# Side-chain swaps in a nanobody against a Haloferax luciferase domain protein

A phenylalanine on a loop of the target, a luciferase domain-containing protein from Haloferax, lay at the heart of the modelled site, ringed by side chains of the nanobody (VHH) binder. All structures and binding outcomes described here were computed, and none was measured.

The target sequence, possibly one domain of the protein, was: MTAAIDRIVSRVLRWPGVETEPHRFGGTEFVVAGKEIGHVHDTGLVDLAITKRARDIIITDGLADAHHILPNSAWVSYRVRGERDITGAMRLLRLAYLWRLSALRRRGLDLDPTFDADRELRRLDLPAELDTLVRDTFGDALNRQAYA

The starting nanobody was: QVQLQESGGGLVAAGGSLRLSCAASGNISGIYITGWYRQAPGKERELVASIDIGDGTHYADSVKGRFTISRDNAKNTVYLAMASLKPEDTAVYYCAAESLSGSSDDDGDARYTMYWGQGTQVTVSS

Residues are numbered sequentially along each chain, without an antibody numbering scheme. At the start, binder I33, Y37, L47, S50, A96, E98 and M114 surrounded that phenylalanine, target F25. Binder Y32 lay against the neighbouring strands, and binder D52, E98 and D105 formed salt bridges with target R79, R24 and K52, respectively. Every swap was made in the binder, and each variant was built on and compared with the running best.

## G102N

G102, in CDR3, only grazed target L70. Replacing it with asparagine sent computed binding down, and the swap was dropped. N102 did rest against L70, but the binder's D105 lost its salt bridge to target K52 as other CDR3 contacts formed. The loop may have rearranged unfavourably without its flexible glycine.

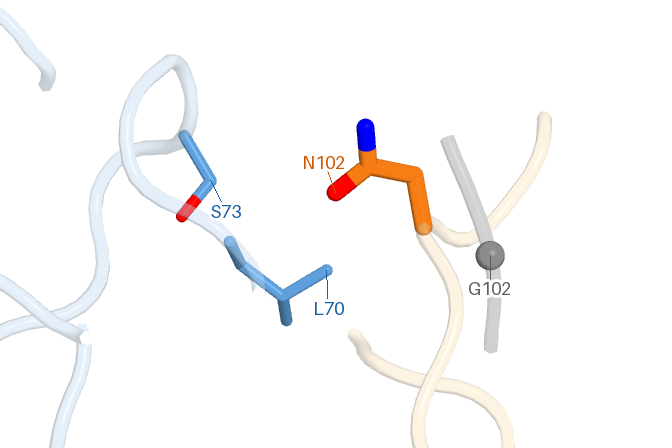
G102N near target L70 and S73, with the old side chain gray, the new one orange and target residues blue. Only one of the repeated predictions is pictured each time, with dashes for its possible hydrogen bonds; some don't hold up in repeat predictions, and the text doesn't count them.

## G30N

In CDR1, G30 made only glancing contact with target I69. Computed binding stayed about level with asparagine there, so the starting design remained the running best. N30 leaned on I69, and CDR3 exchanged its salt bridge to target K52 for backbone hydrogen bonds to K52 and W75. The gains and losses perhaps cancelled.

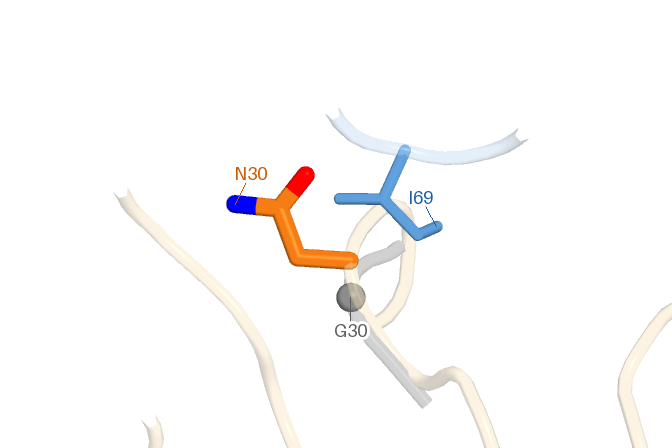
G30N beside target I69.

## G54F/Y112F

G54 in CDR2 brushed target H68 and R79, while Y112 in CDR3 lay against target H23 and R24. With phenylalanine at both, the variant was predicted to bind far worse and was discarded. No reliable pose emerged, so neither crowding at 54 nor the missing hydroxyl at 112 could be singled out as the cause.

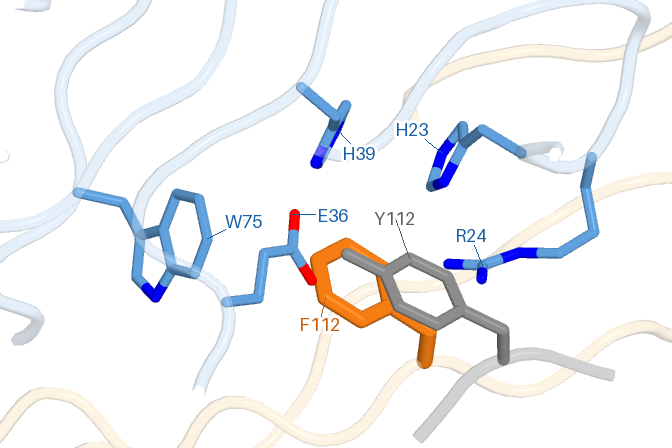
Y112F with target H23, R24, E36, H39 and W75.

## Y32T

The CDR1 residue Y32 lay across target H41, L45, D47, H67 and I69, and hydrogen-bonded to D47. Computed binding went down with threonine, and tyrosine was retained. T32 touched only I69, probably being too short to reach the polar groups on the strands.

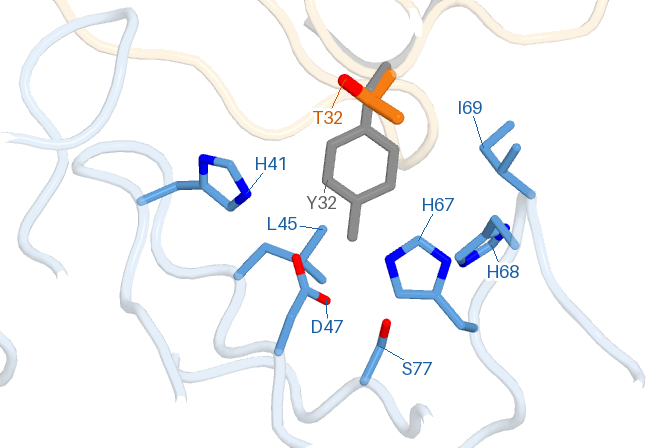
Y32T with target H41, L45, D47, H67 and I69.

## G30N/A110L

Here G30N was paired with a CDR3 swap at A110, which scarcely met target L70, just as G30 scarcely met I69. The pair was predicted to bind better and became the running best. N30 again leaned on I69, and L110 settled against target W75. Binder D106 took over the K52 salt bridge from D105 and formed a backbone hydrogen bond with target A74. Since G30N alone had been neutral, the leucine was the likely source of the gain, offering a nonpolar surface to the tryptophan ring.

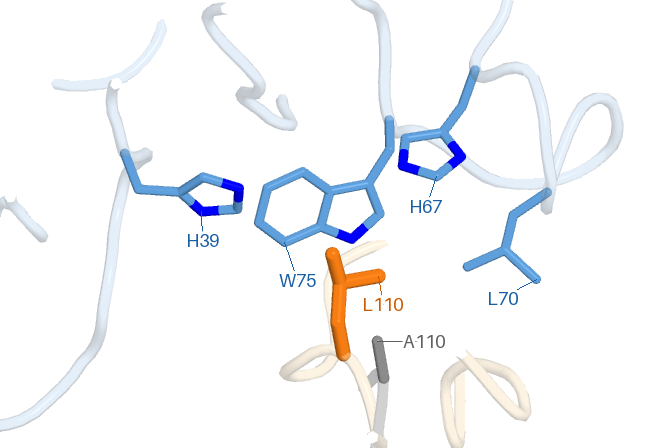
A110L among target H39, H67, L70 and W75.

## D106S

D106 of CDR3 now pressed on target K52, formed a salt bridge with it and bonded to the A74 backbone. Serine took computed binding down and was not kept. S106 had no lasting target contact, and binder D107 lost a backbone hydrogen bond to target K35. The aspartate may have helped hold this stretch of the loop in place.

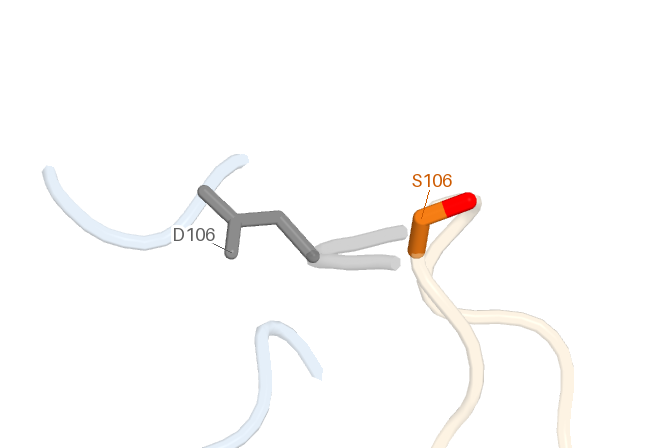
D106S, with the old binder laid onto the new pose and no target residue close enough to be drawn.

## D109T

D109, also in CDR3, sat close to another negative charge, target E36. Computed binding went up with threonine, making this the running best. T109 made no persistent contact, so relief of repulsion was the plausible reason. Binder D107 came to rest on target K35, while D106 lost its salt bridge to K52, suggesting that this bridge was not essential in itself.

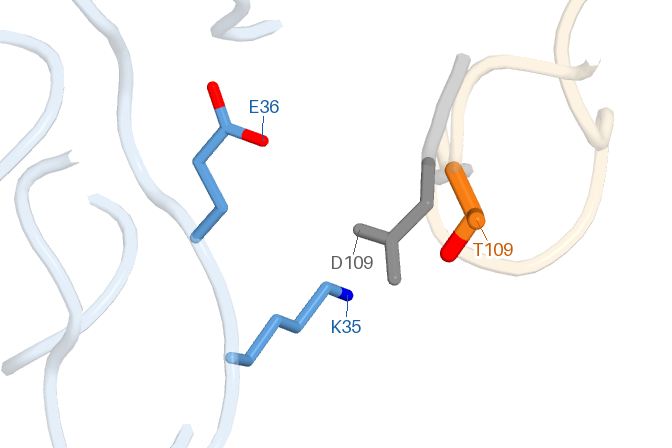
D109T near target K35 and E36.

## N30G/Y32H

N30 rested on target I69. By this stage Y32 lay on target L45, D47, H67 and I69, with hydrogen bonds to D47, H67 and S77. The variant with glycine and histidine at these CDR1 positions was predicted to bind much worse and was set aside. G30 hardly reached I69, and H32 kept only that residue as a partner. The lost tyrosine bonds were a likely cause, although the two swaps could not be separated.

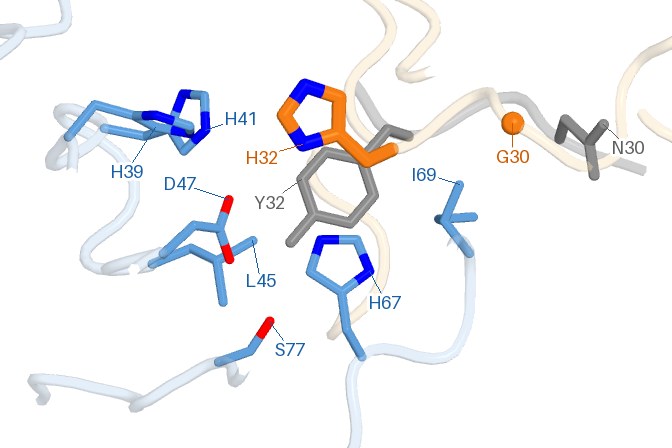
Y32H and N30G with target L45, D47, H67, I69 and S77.

## G56T/M114L

G56 in CDR2 lightly touched target T43 and R79, and M114 in CDR3 lay against target R24 and F25. Computed binding went down sharply, and neither swap was carried forward. T56 met T43 and hydrogen-bonded to R79, but L114 kept only F25, and binder Y32 lost its bond to target S77. Branched leucine may have fitted less well than flexible methionine, though either swap could have been responsible.

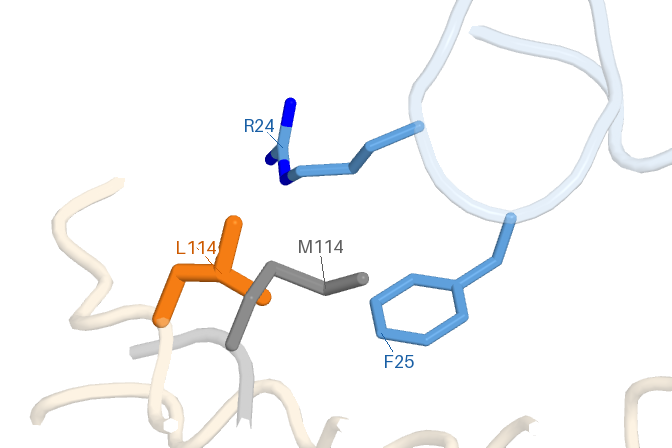
M114L beside target R24 and F25.

## N30P

Proline was next placed at CDR1 position 30, where asparagine lay against target I69. This variant was predicted to bind worse, so N30 stayed. P30 barely reached I69, but the same had been true of glycine, which matched asparagine earlier. Proline's constraint on the backbone was therefore the likelier explanation.

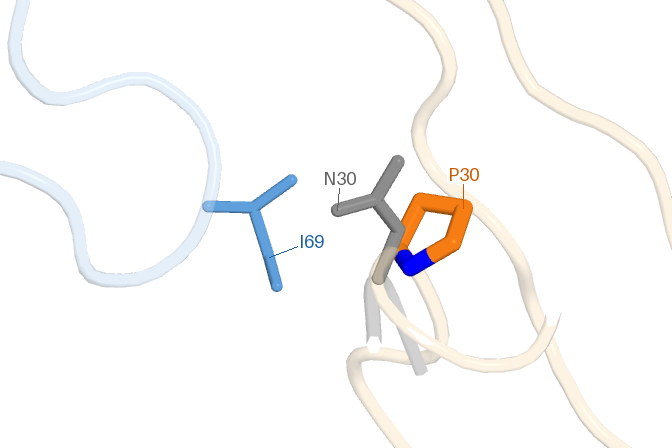
N30P beside target I69.

## Y32F

This swap removed only the hydroxyl from Y32, the residue hydrogen-bonded to target D47, H67 and S77. Computed binding went down by a large margin, and the running best stood. F32 still covered target L45, D47, H67 and I69 and also met H41, but the hydrogen bonds were gone. Ring packing was apparently insufficient, perhaps because it covered a charged aspartate without giving it a partner.

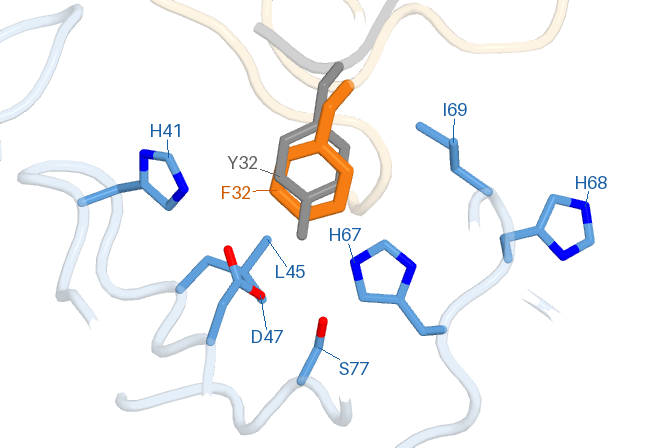
Y32F among target H41, L45, D47, H67, I69 and S77.

## D107E

D107 in CDR3 lay against target K35 and made a backbone hydrogen bond to it. With glutamate, computed binding was essentially unchanged, and the swap was not adopted. E107 kept the packing without the bond, suggesting that either acidic side chain suited a position beside this lysine.

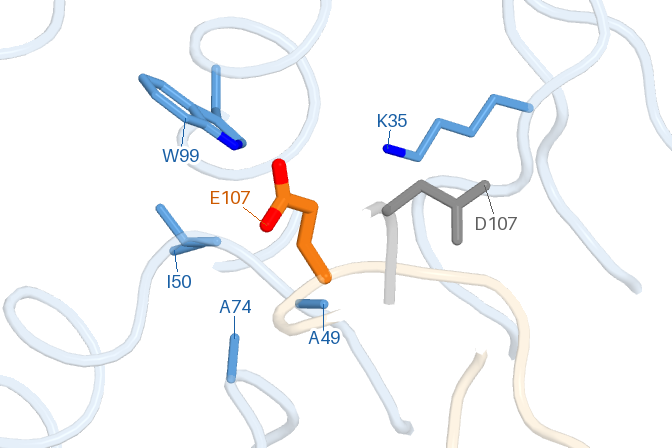
D107E near target K35, A49, I50, A74 and W99, with the old binder laid onto the new pose.

## H58K

H58 in CDR2 rested on the target loop residues D42 and T43. The lysine variant was predicted to bind far worse and was dropped. K58 kept both contacts and added a hydrogen bond to target T2, so its own contacts did not explain the result. Binder Y32, however, lost its bonds to target H67 and S77, hinting at a disturbance across the interface.

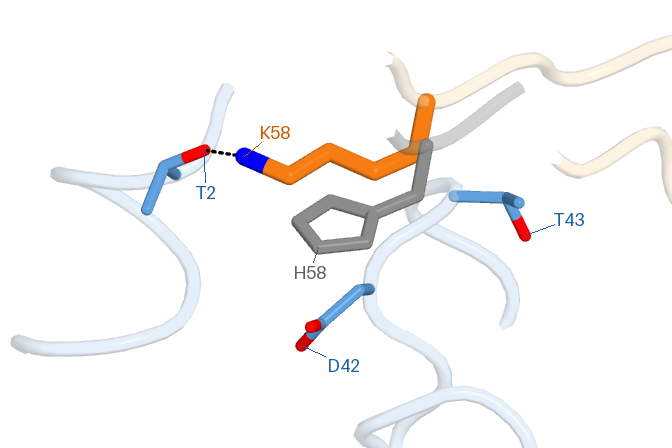
H58K with target T2, D42 and T43.

## Y32G

Glycine removed the whole Y32 side chain, which spanned target L45, D47, H67 and I69 and bonded to S77. Computed binding went down, leaving the running best unchanged. G32 merely grazed I69, and the lost packing and bonds probably accounted for the decline. The penalty was smaller than with phenylalanine, possibly because no nonpolar ring covered D47.

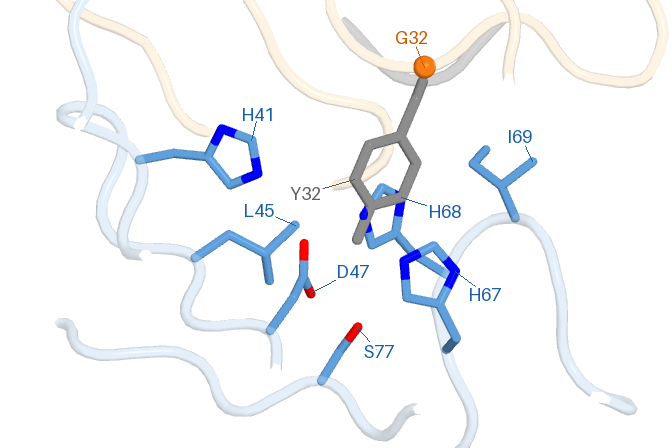
Y32G with target L45, D47, H67, I69 and S77.

## Y32M

Methionine put a flexible, nonpolar chain in place of the same tyrosine, with its bonds to target D47, H67 and S77. The variant was predicted to bind worse and was not retained. The pose shifted, and M32 only skimmed target L45, D47, W75 and S77. Like the other replacements, it seemed unable to supply the tyrosine's combination of reach and hydrogen bonding.

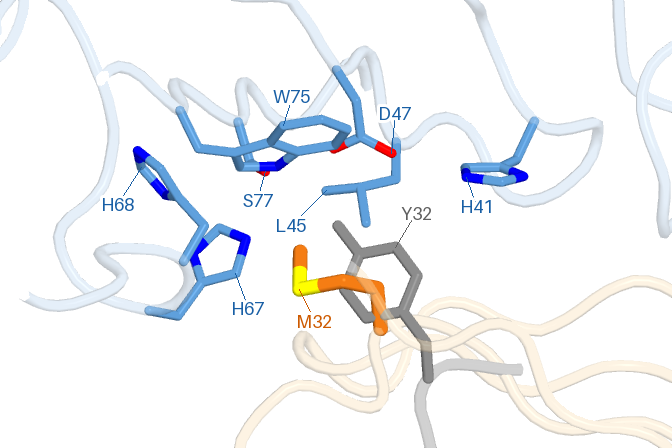
Y32M with target L45, D47, H67, W75 and S77.

## G56Y

G56 in CDR2, still in faint contact with target T43 and R79, was changed to tyrosine. Computed binding went up, and the variant became the running best. Y56 lay against target R79 and R81 and hydrogen-bonded to R81, while binder Y37 gained a bond to the target F25 backbone. An aromatic ring suits the flat, charged ends of arginines, and this one reached R81, which threonine had not.

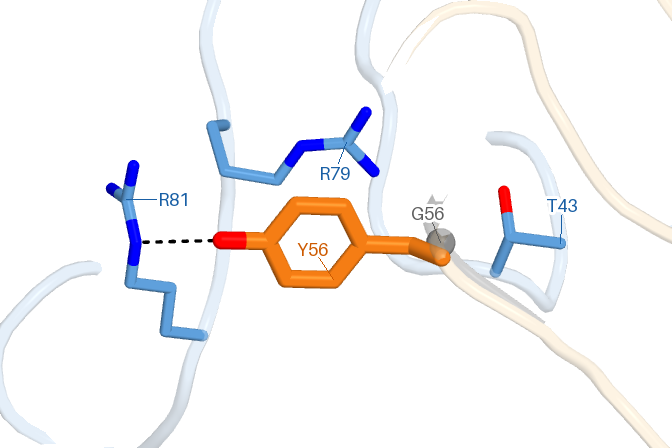
G56Y with target T43, R79 and R81.

## G54L/Y56G

In CDR2, G54 grazed target R79, and Y56 engaged both R79 and R81. With leucine at 54 and glycine restored at 56, the variant was predicted to bind much worse and was discarded. L54 met target L45, A66 and R79, but the pose shifted, G56 no longer reached R81, and binder Y32 lost its bonds to target H67 and S77. The fall exceeded the earlier gain from Y56, suggesting that bulk at 54 added a cost of its own.

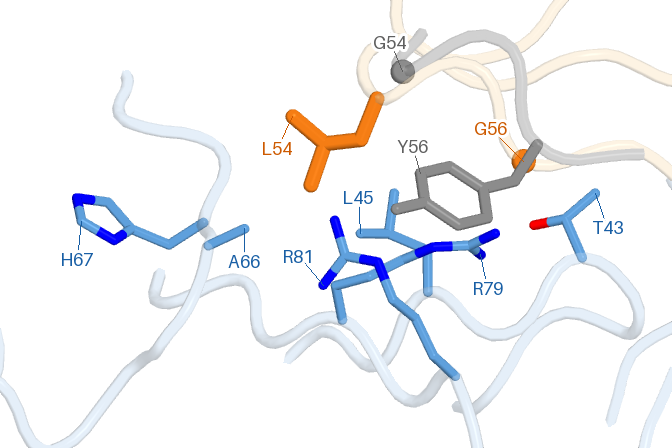
G54L and Y56G with target T43, L45, A66, H67, R79 and R81.

## G108I

The backbone of G108, in CDR3, hydrogen-bonded to target W75. Isoleucine brought computed binding down, so glycine was kept. I108 lay against target E36, the W75 bond disappeared, and binder D107 lost its backbone bond to target K35. The branched side chain may have prevented the loop shape that those bonds required.

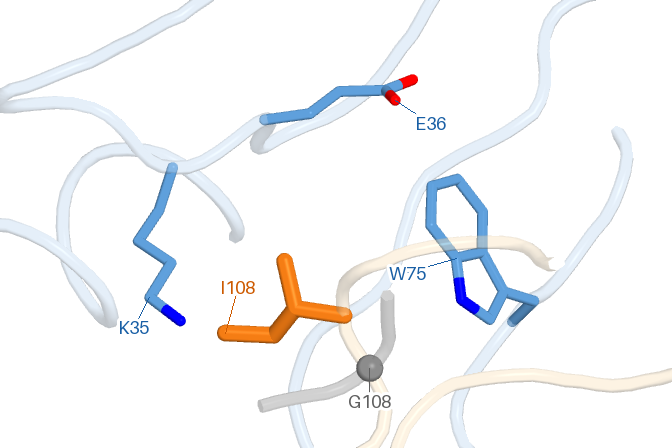
G108I near target K35, E36 and W75.

## The final design

The best design overall carried G30N/G56Y/D109T/A110L. It was predicted to bind far better than the start, and its interface was modelled with confidence.

Its sequence was: QVQLQESGGGLVAAGGSLRLSCAASGNISNIYITGWYRQAPGKERELVASIDIGDYTHYADSVKGRFTISRDNAKNTVYLAMASLKPEDTAVYYCAAESLSGSSDDDGTLRYTMYWGQGTQVTVSS

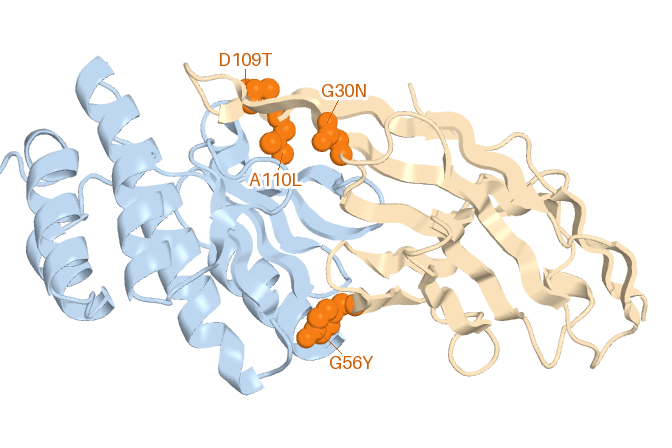
The whole final complex, with the target pale blue, the binder pale orange and side chains that differ from the start as orange spheres.

## What the target wanted from a binder

The predictions favoured tyrosine at binder position 32 most consistently, with its ring against target L45 and I69 and hydrogen bonds to target D47, H67 and S77. Every replacement was predicted to bind worse. Target F25 remained enclosed by binder I33, Y37, L47, S50, A96, E98 and M114, and binder D52 and E98 paired with target R79 and R24, although none of these binder residues was tested alone.

Around this core, the predictions favoured tyrosine at binder position 56 against target R79 and R81, leucine at 110 against target W75, and an uncharged residue at 109 near target E36. Aspartate was preferred to serine at 106, while 107 accepted either acid and 30 tolerated glycine or asparagine. They argued against proline at 30, lysine for H58, and larger residues in place of G102, G108 and probably G54. Added contacts often failed to raise computed binding, particularly when the hydrogen bonds of binder Y32 were lost.